# Mutating a nanobody against a CMP/dCMP-type deaminase domain-containing protein

The target was a CMP/dCMP-type deaminase domain-containing protein.

Target sequence: METTDADLIKRAAEALNPQQLADGSWVADVGAAVEAGDGTVHTGASVGGYLSVCAEQSALSQMVSRTGPVLRRVVAVWADPDGGALHVLPPCGRCREFLRVLRQENLDAIVVLGPDHRTTLRELLPVHGWHAEQV

Starting nanobody, numbered sequentially along the chain: QVQLVESGGGLVQAGGSLRLSCAASGFTVSTHVMWWYRQAPGKEREWVAAISARDSSTWYADSVKGRFTISRDNAKNTVYLQMNSLKPEDTAVYYCNVLVFTGGIPVGDYWGQGTQVTVSA

Folding the sequences together gives this model.
Amino acid sequence: METTDADLIKRAAEALNPQQLADGSWVADVGAAVEAGDGTVHTGASVGGYLSVCAEQSALSQMVSRTGPVLRRVVAVWADPDGGALHVLPPCGRCREFLRVLRQENLDAIVVLGPDHRTTLRELLPVHGWHAEQV
Amino acid sequence: QVQLVESGGGLVQAGGSLRLSCAASGFTVSTHVMWWYRQAPGKEREWVAAISARDSSTWYADSVKGRFTISRDNAKNTVYLQMNSLKPEDTAVYYCNVLVFTGGIPVGDYWGQGTQVTVSA
């Protein structure tokens, strides 16, 4: 049974726990949720700093360890520090490639951009890989 | 203590209108995203509409776009769902929902008791 995209946004928001580290970098100021191929939802939060981890990578790592590499949907959010306004973030280029290299079929995964707005990883990464054309 | 209380449901003929209210306490509606969901008999709960905290942007499920309008009255700490051109398929219990934050940290996901909307042919 599928959760709605709004439900997935809320699950991503539940992973938020923003804290500033001693060096001024932030952790958990972005939260992410992924829906696996079996319908389970896994969450993760960002780690900033010198060796950073995107929230999507964190959530995906949990999914892989628990159910496997099949991704159905992904979303990331951050919240205004002054209140509960939520902002849905598209994945950065590194995260787009990270999702794809895990499994080529993840190009068909849904990237949630808002409660009534979605796209596919394929649309966000139309040219990819190291074998585009042999000349 | 966070509470959400929905009201305004009832029986209405197809093509009619209803306005649902969600009175909130224990948090400030204007600083949170507010959500409406519905659950028809035998179906999973589904999202209907949302209103953002900051700029009051609104979002709707495809099945209700153009017919339903979410709004809020910050002075009354209340959220509304205006439902126009109602169809039998809109028959459901409607729930107001909020994920409450304190200092950027989520503290709870709260739901109202729901209000029944029945749309007769």

All structures and outcomes here came from comparing predicted complexes, and none was measured.

Step 1. The mutations I105R and P106F, both in CDR3, were predicted to improve binding and gave the new baseline. I105 had rested on target P18, whereas R105 lay against target N17. F106 kept the proline's contact with target E14 and traded packing on target L16 for a backbone hydrogen bond to it. Proline lacks an amide hydrogen, so replacing it may have allowed that pairing, although the mutations were not tested separately.

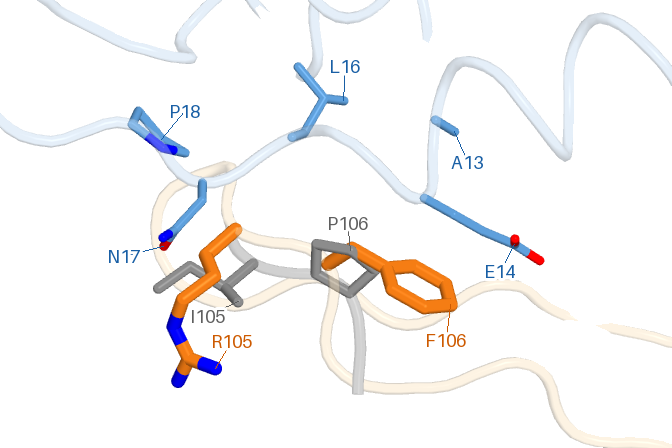
P106F and I105R near target E14, L16, N17 and P18, with old side chains in gray, new ones in orange and target residues in blue. Here and below, any dashes link polar atoms that lie close in one sampled model; only those that persist from model to model count as bonds in the text.

Step 2. With F101Y, F106Y and V107T in CDR3, the design was predicted to bind far worse than the baseline. Both tyrosines kept the phenylalanines' contacts, and position 107 still made no lasting contact. However, the backbone hydrogen bonds from binder T31 to target G84 and from binder Y60 to target D116 disappeared. A hydroxyl at 101 may have sat poorly among the nonpolar target residues A13, L16, A79 and L86.

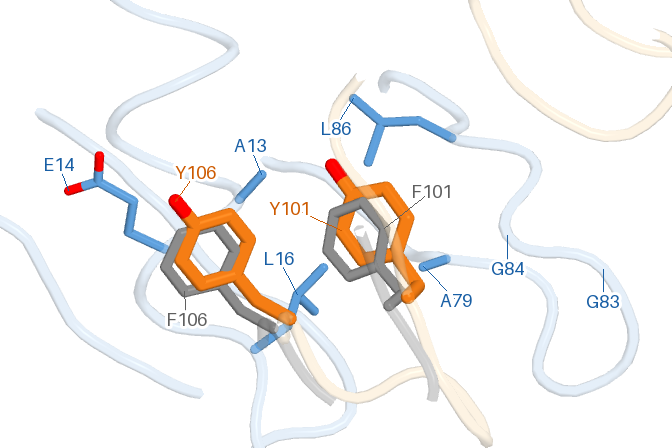
F101Y and F106Y with target A13, E14, L16, A79 and L86.

Step 3. T31S in CDR1, together with R105T, came out behind in the prediction. S31 preserved the backbone hydrogen bonds to target G84 and A85, while T105 stayed on target N17 and even added a hydrogen bond to it. The contacts did not explain the loss.

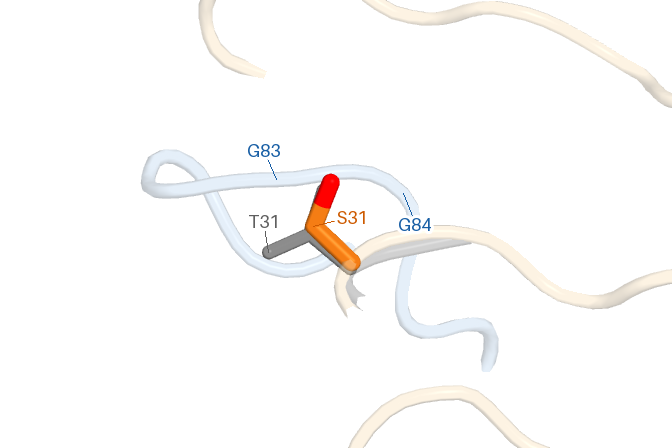
T31S beside target G83 and G84.

Step 4. The CDR3 pair G103I and G104A was predicted to impair binding. The glycines had only grazed the target, whereas I103 packed on target P81 and A104 on target A79. Since the added contact did not pay, the loop may have needed backbone angles that glycine adopts more easily than other residues.

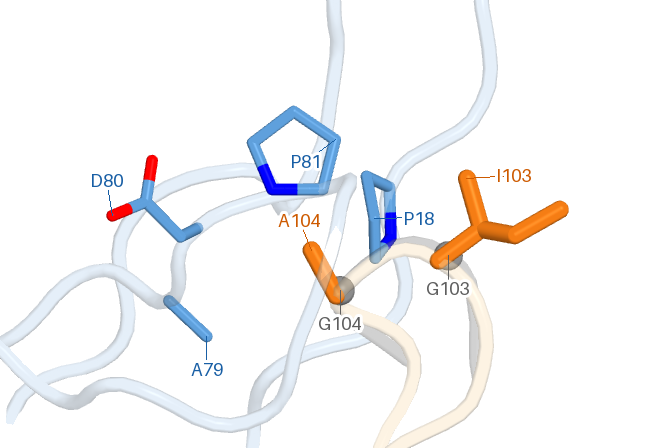
G103I and G104A near target P18, A79, D80 and P81.

Step 5. R105P with F106Y made the nanobody far less likely to bind, by the model. In the baseline these positions held target E14, L16 and N17, but the variant could not be placed reliably, so its contacts were unknown. Proline may have constrained the chain just before the backbone bond to target L16, though the tyrosine could also have contributed.

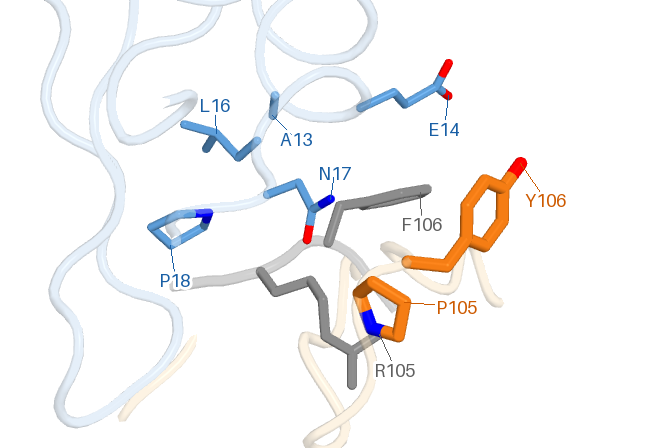
R105P and F106Y laid onto the baseline pose, with target E14, L16, N17 and P18.

Step 6. Combining V33F in CDR1 with G104V and R105I was predicted to be very damaging. V33 had lightly touched target G84 and L86, G104 had skimmed the surface around target P18 and A79, and R105 had lain on target N17. No dependable binding mode emerged. Crowding by the larger side chains at 33 and 104 was one possible cause.

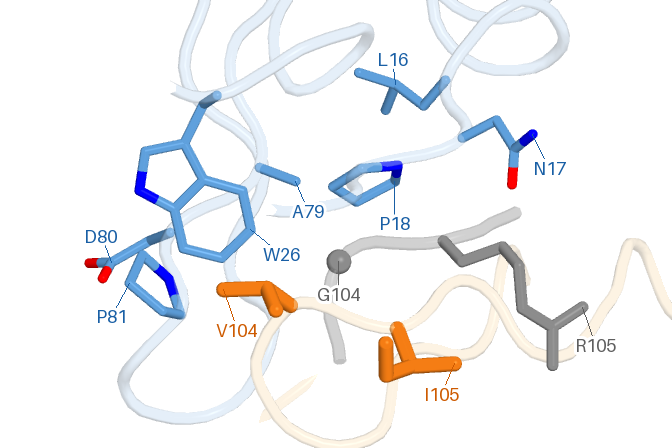
G104V and R105I with target N17, P18, W26 and A79.

Step 7. F101Y and F106K came out far behind in the prediction, with the nanobody's position left uncertain. F101 had covered the nonpolar patch around target A79 and L86, and F106 had leaned on target E14. A lysine beside that glutamate might look attractive, but any charge attraction was evidently too little to offset replacing both phenylalanines.

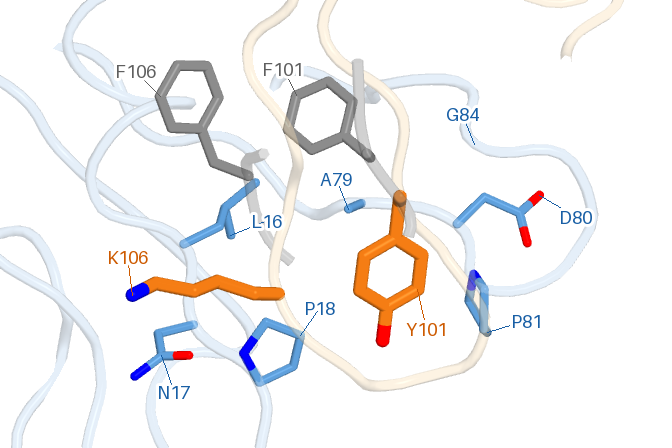
F101Y and F106K near target L16, N17, P18 and A79.

Step 8. The variant carrying G103W and G104E was predicted to bind much worse, and its complex was too uncertain to read. Both glycines had been close to target P18 and P81, and G104 also to target D80. Added bulk, lost backbone freedom or repulsion between E104 and that aspartate could each have played a part.

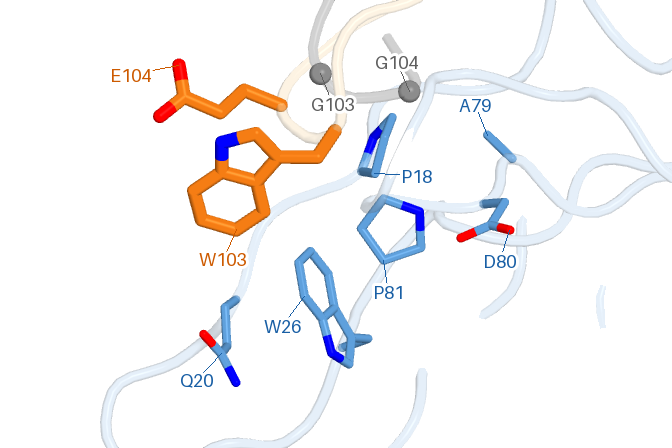
G103W and G104E with target P18, W26, D80 and P81.

Step 9. F101H with G103R was predicted to impair binding severely. H101 hydrogen-bonded to the backbone of target A13 and still touched target L16 and A79, but lost the packing on target A13, G84 and L86. R103 made no more contact than the glycine had. A polar ring may have suited this greasy patch poorly, and the missing glycine may have added to the cost.

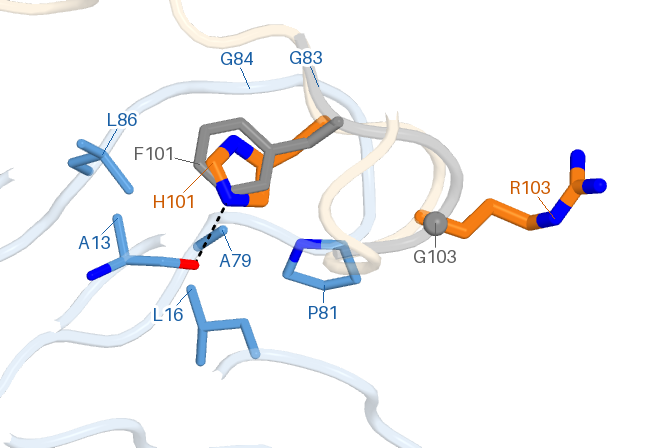
F101H and G103R among target A13, L16, A79, P81 and L86.

Step 10. T31V and F101S left the design less likely to bind, by the model. V31 kept the backbone bonds to target G84 and A85 and added packing on target G83, while binder R105 gained a hydrogen bond to target N17. The small serine, however, scarcely reached the patch that F101 had covered, which seemed the likelier source of the loss.

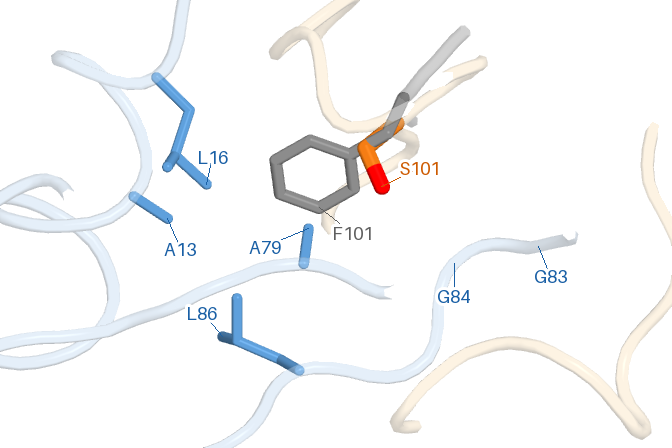
F101S with target A13, L16, A79, G84 and L86.

Step 11. For F101P with F106M, the prediction was much weaker binding, and no trustworthy arrangement of the two proteins was found. The pair removed the rings that had rested on the target's nonpolar patch and on its E14. Proline may also have distorted CDR3, but these effects could not be separated.

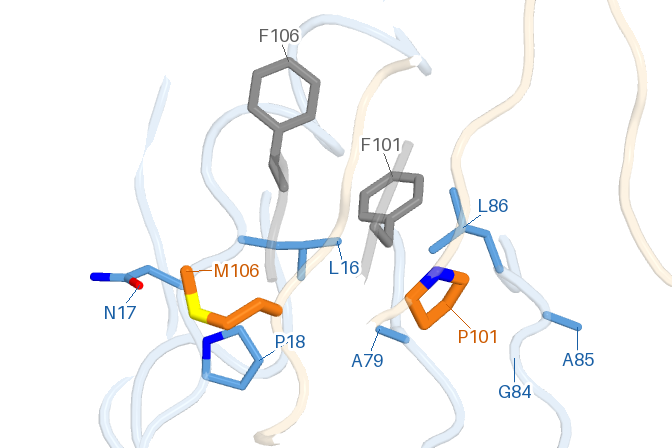
F101P and F106M near target L16, A79, G84 and L86.

Step 12. D55N in CDR2 and the reversion R105I fell far behind the baseline in the prediction. Position 55 had no stable target contact before or after. I105 returned to target P18 in place of N17, binder F106 lost its backbone bond to target L16, and framework Y37 came off target K10. This suggested that the residue at 105 could influence how its neighbour paired with the target, though D55N could not be cleared.

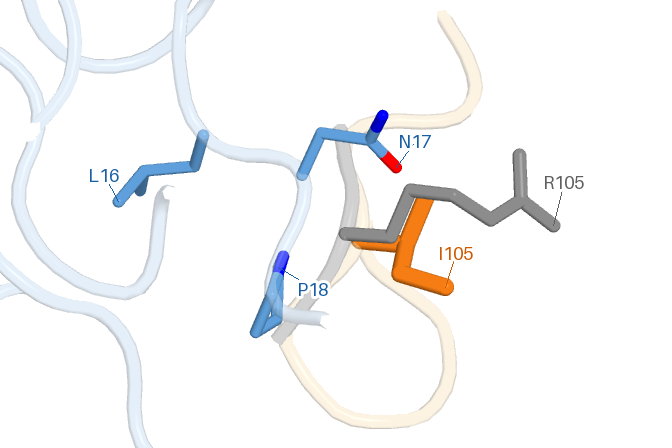
R105I beside target L16, N17 and P18.

Step 13. N97K and D109W, at either end of CDR3, were predicted to be highly damaging. Both original residues had held target K10, N97 through a hydrogen bond and D109 through a salt bridge. The variant could not be positioned with confidence. Removing that lysine's acidic partner while bringing another positive charge near it was a plausible cause.

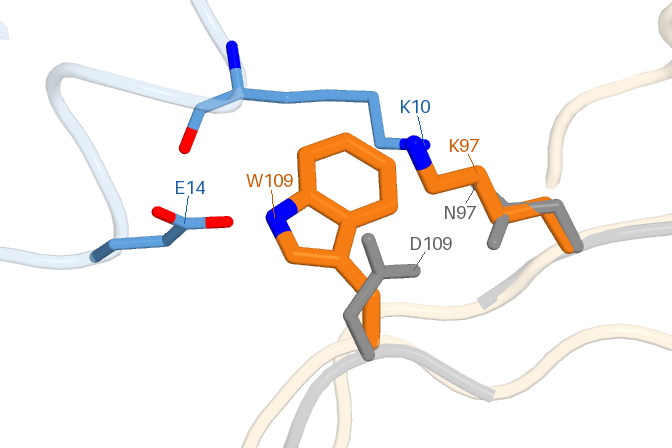
N97K and D109W laid onto the baseline pose, with target K10 and E14.

Step 14. V33D with F101I came out ahead in the prediction, and both were carried into the baseline. Where V33 had hardly touched the target, D33 packed on target A85 and hydrogen-bonded to the backbone of target L86. I101 gave up target A13 and L16 but stayed on A79, G84 and L86, and binder R105 gained hydrogen bonds to target N17 and the P18 backbone. The benefit may have come from the new polar anchor, from a smaller but still hydrophobic residue at 101, or from both.

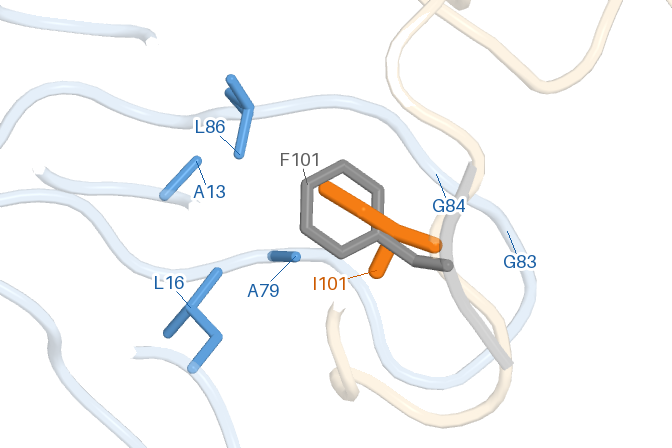
F101I among target A13, L16, A79, G84 and L86.

Step 15. H32Y in CDR1 and V100L in CDR3 were predicted to be tolerated, with no real gain, so the baseline stood. Y32 lay on target G84 as the histidine had, and neither residue at 100 engaged the target steadily. Small shifts elsewhere may have cancelled, as binder W47 gained contact with target T4 while binder T31 and I101 loosened from target A85 and G84.

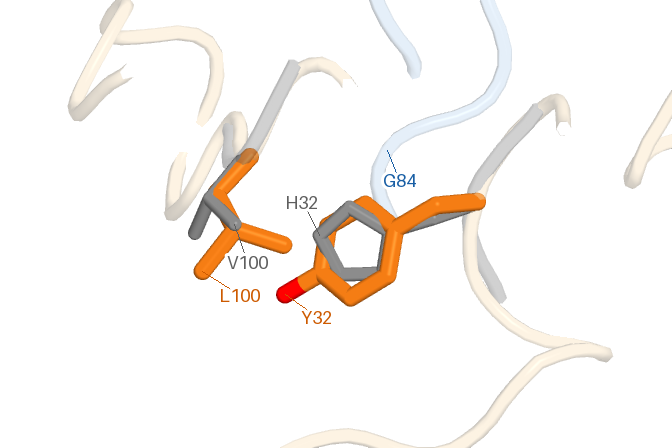
H32Y and V100L with target G84.

Step 16. T31N, with S52G in CDR2, came out about level in the prediction and was not kept. N31 retained the backbone bond to target G84 but not the one to A85, and binder D33 also lost its packing on target A85. Position 52 made no persistent contact either way. Those contacts with target A85 appeared to be dispensable here.

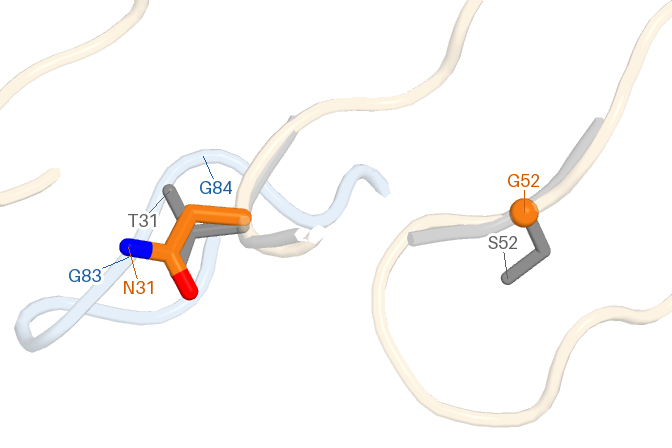
T31N and S52G with target G83 and G84.

Step 17. With N97E and F106W, the nanobody was predicted to bind worse. W106 reproduced the phenylalanine's contacts with target A13, E14 and L16. E97 replaced a hydrogen bond to target K10 with packing and a salt bridge, but binder D109 lost its own bridge to that lysine. The two acids may have competed for one partner, although a cost from the larger ring remained possible.

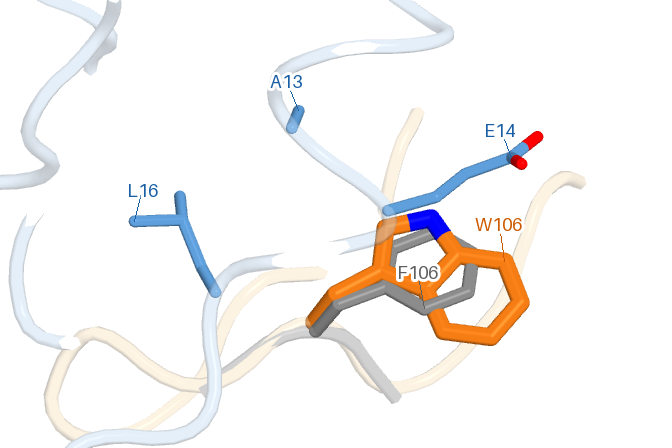
F106W against target A13, E14 and L16.

Step 18. H32Y, R54Y and N97T were together predicted to be advantageous and were kept. In CDR2, R54 had formed a salt bridge with target D80 in the starting design but by now only brushed target A85, whereas Y54 packed on target H87. T97 preserved the hydrogen bond to target K10, and binder D109 added packing on that lysine and no longer sat close to the like charge of target E14. Y32 stayed on target G84. Since H32Y had been part of a neutral pair in step 15, the other mutations seemed likelier contributors.

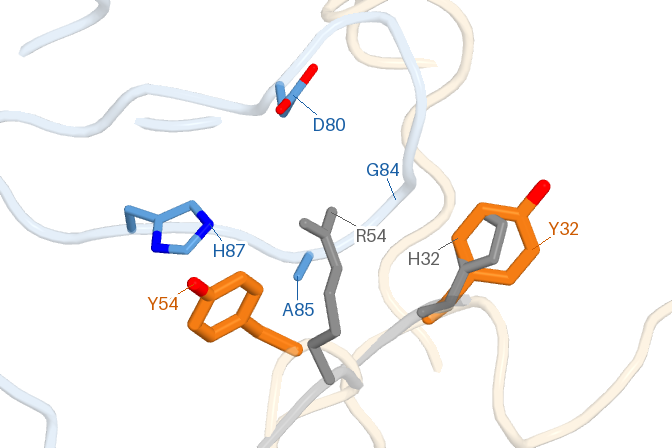
R54Y and H32Y with target D80, G84, A85 and H87.

The design from step 18 was the best overall. It carried H32Y, V33D, R54Y, N97T, F101I, I105R and P106F, had a confidently modelled interface, and was predicted to bind far better than the starting nanobody.

Final sequence: QVQLVESGGGLVQAGGSLRLSCAASGFTVSTYDMWWYRQAPGKEREWVAAISAYDSSTWYADSVKGRFTISRDNAKNTVYLQMNSLKPEDTAVYYCTVLVITGGRFVGDYWGQGTQVTVSA

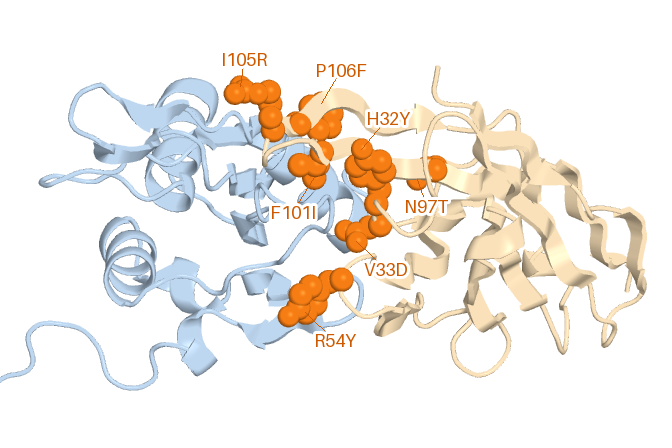
The whole final complex, with the target in pale blue, the binder in pale orange and side chains that differ from the start as orange spheres.

Against this target, the predictions favored a CDR3 that combined nonpolar packing with hydrogen bonds. That meant a hydrophobic residue such as isoleucine at 101 on target A79 and L86, phenylalanine at 106 on target A13 and E14 with its backbone paired to L16, and arginine at 105 reaching target N17 and P18. Target K10 was best served by aspartate at 109 and a neutral hydrogen-bonding residue at 97. In CDR1 and CDR2, the preferred design met target G84 to H87 with aspartate at 33 and aromatic rings at 32 and 54. The binder's W35, Y37, E44, W47, W59, Y60 and K65 covered the target's N-terminal region and its P115 and D116, but were never varied.

The predictions went against variants with polar residues or proline at 101, replacements for the glycines at 103 and 104, departures from R105 or F106, or a charge of either sign at 97. Every step changed more than one residue, so these preferences are best read as belonging to combinations.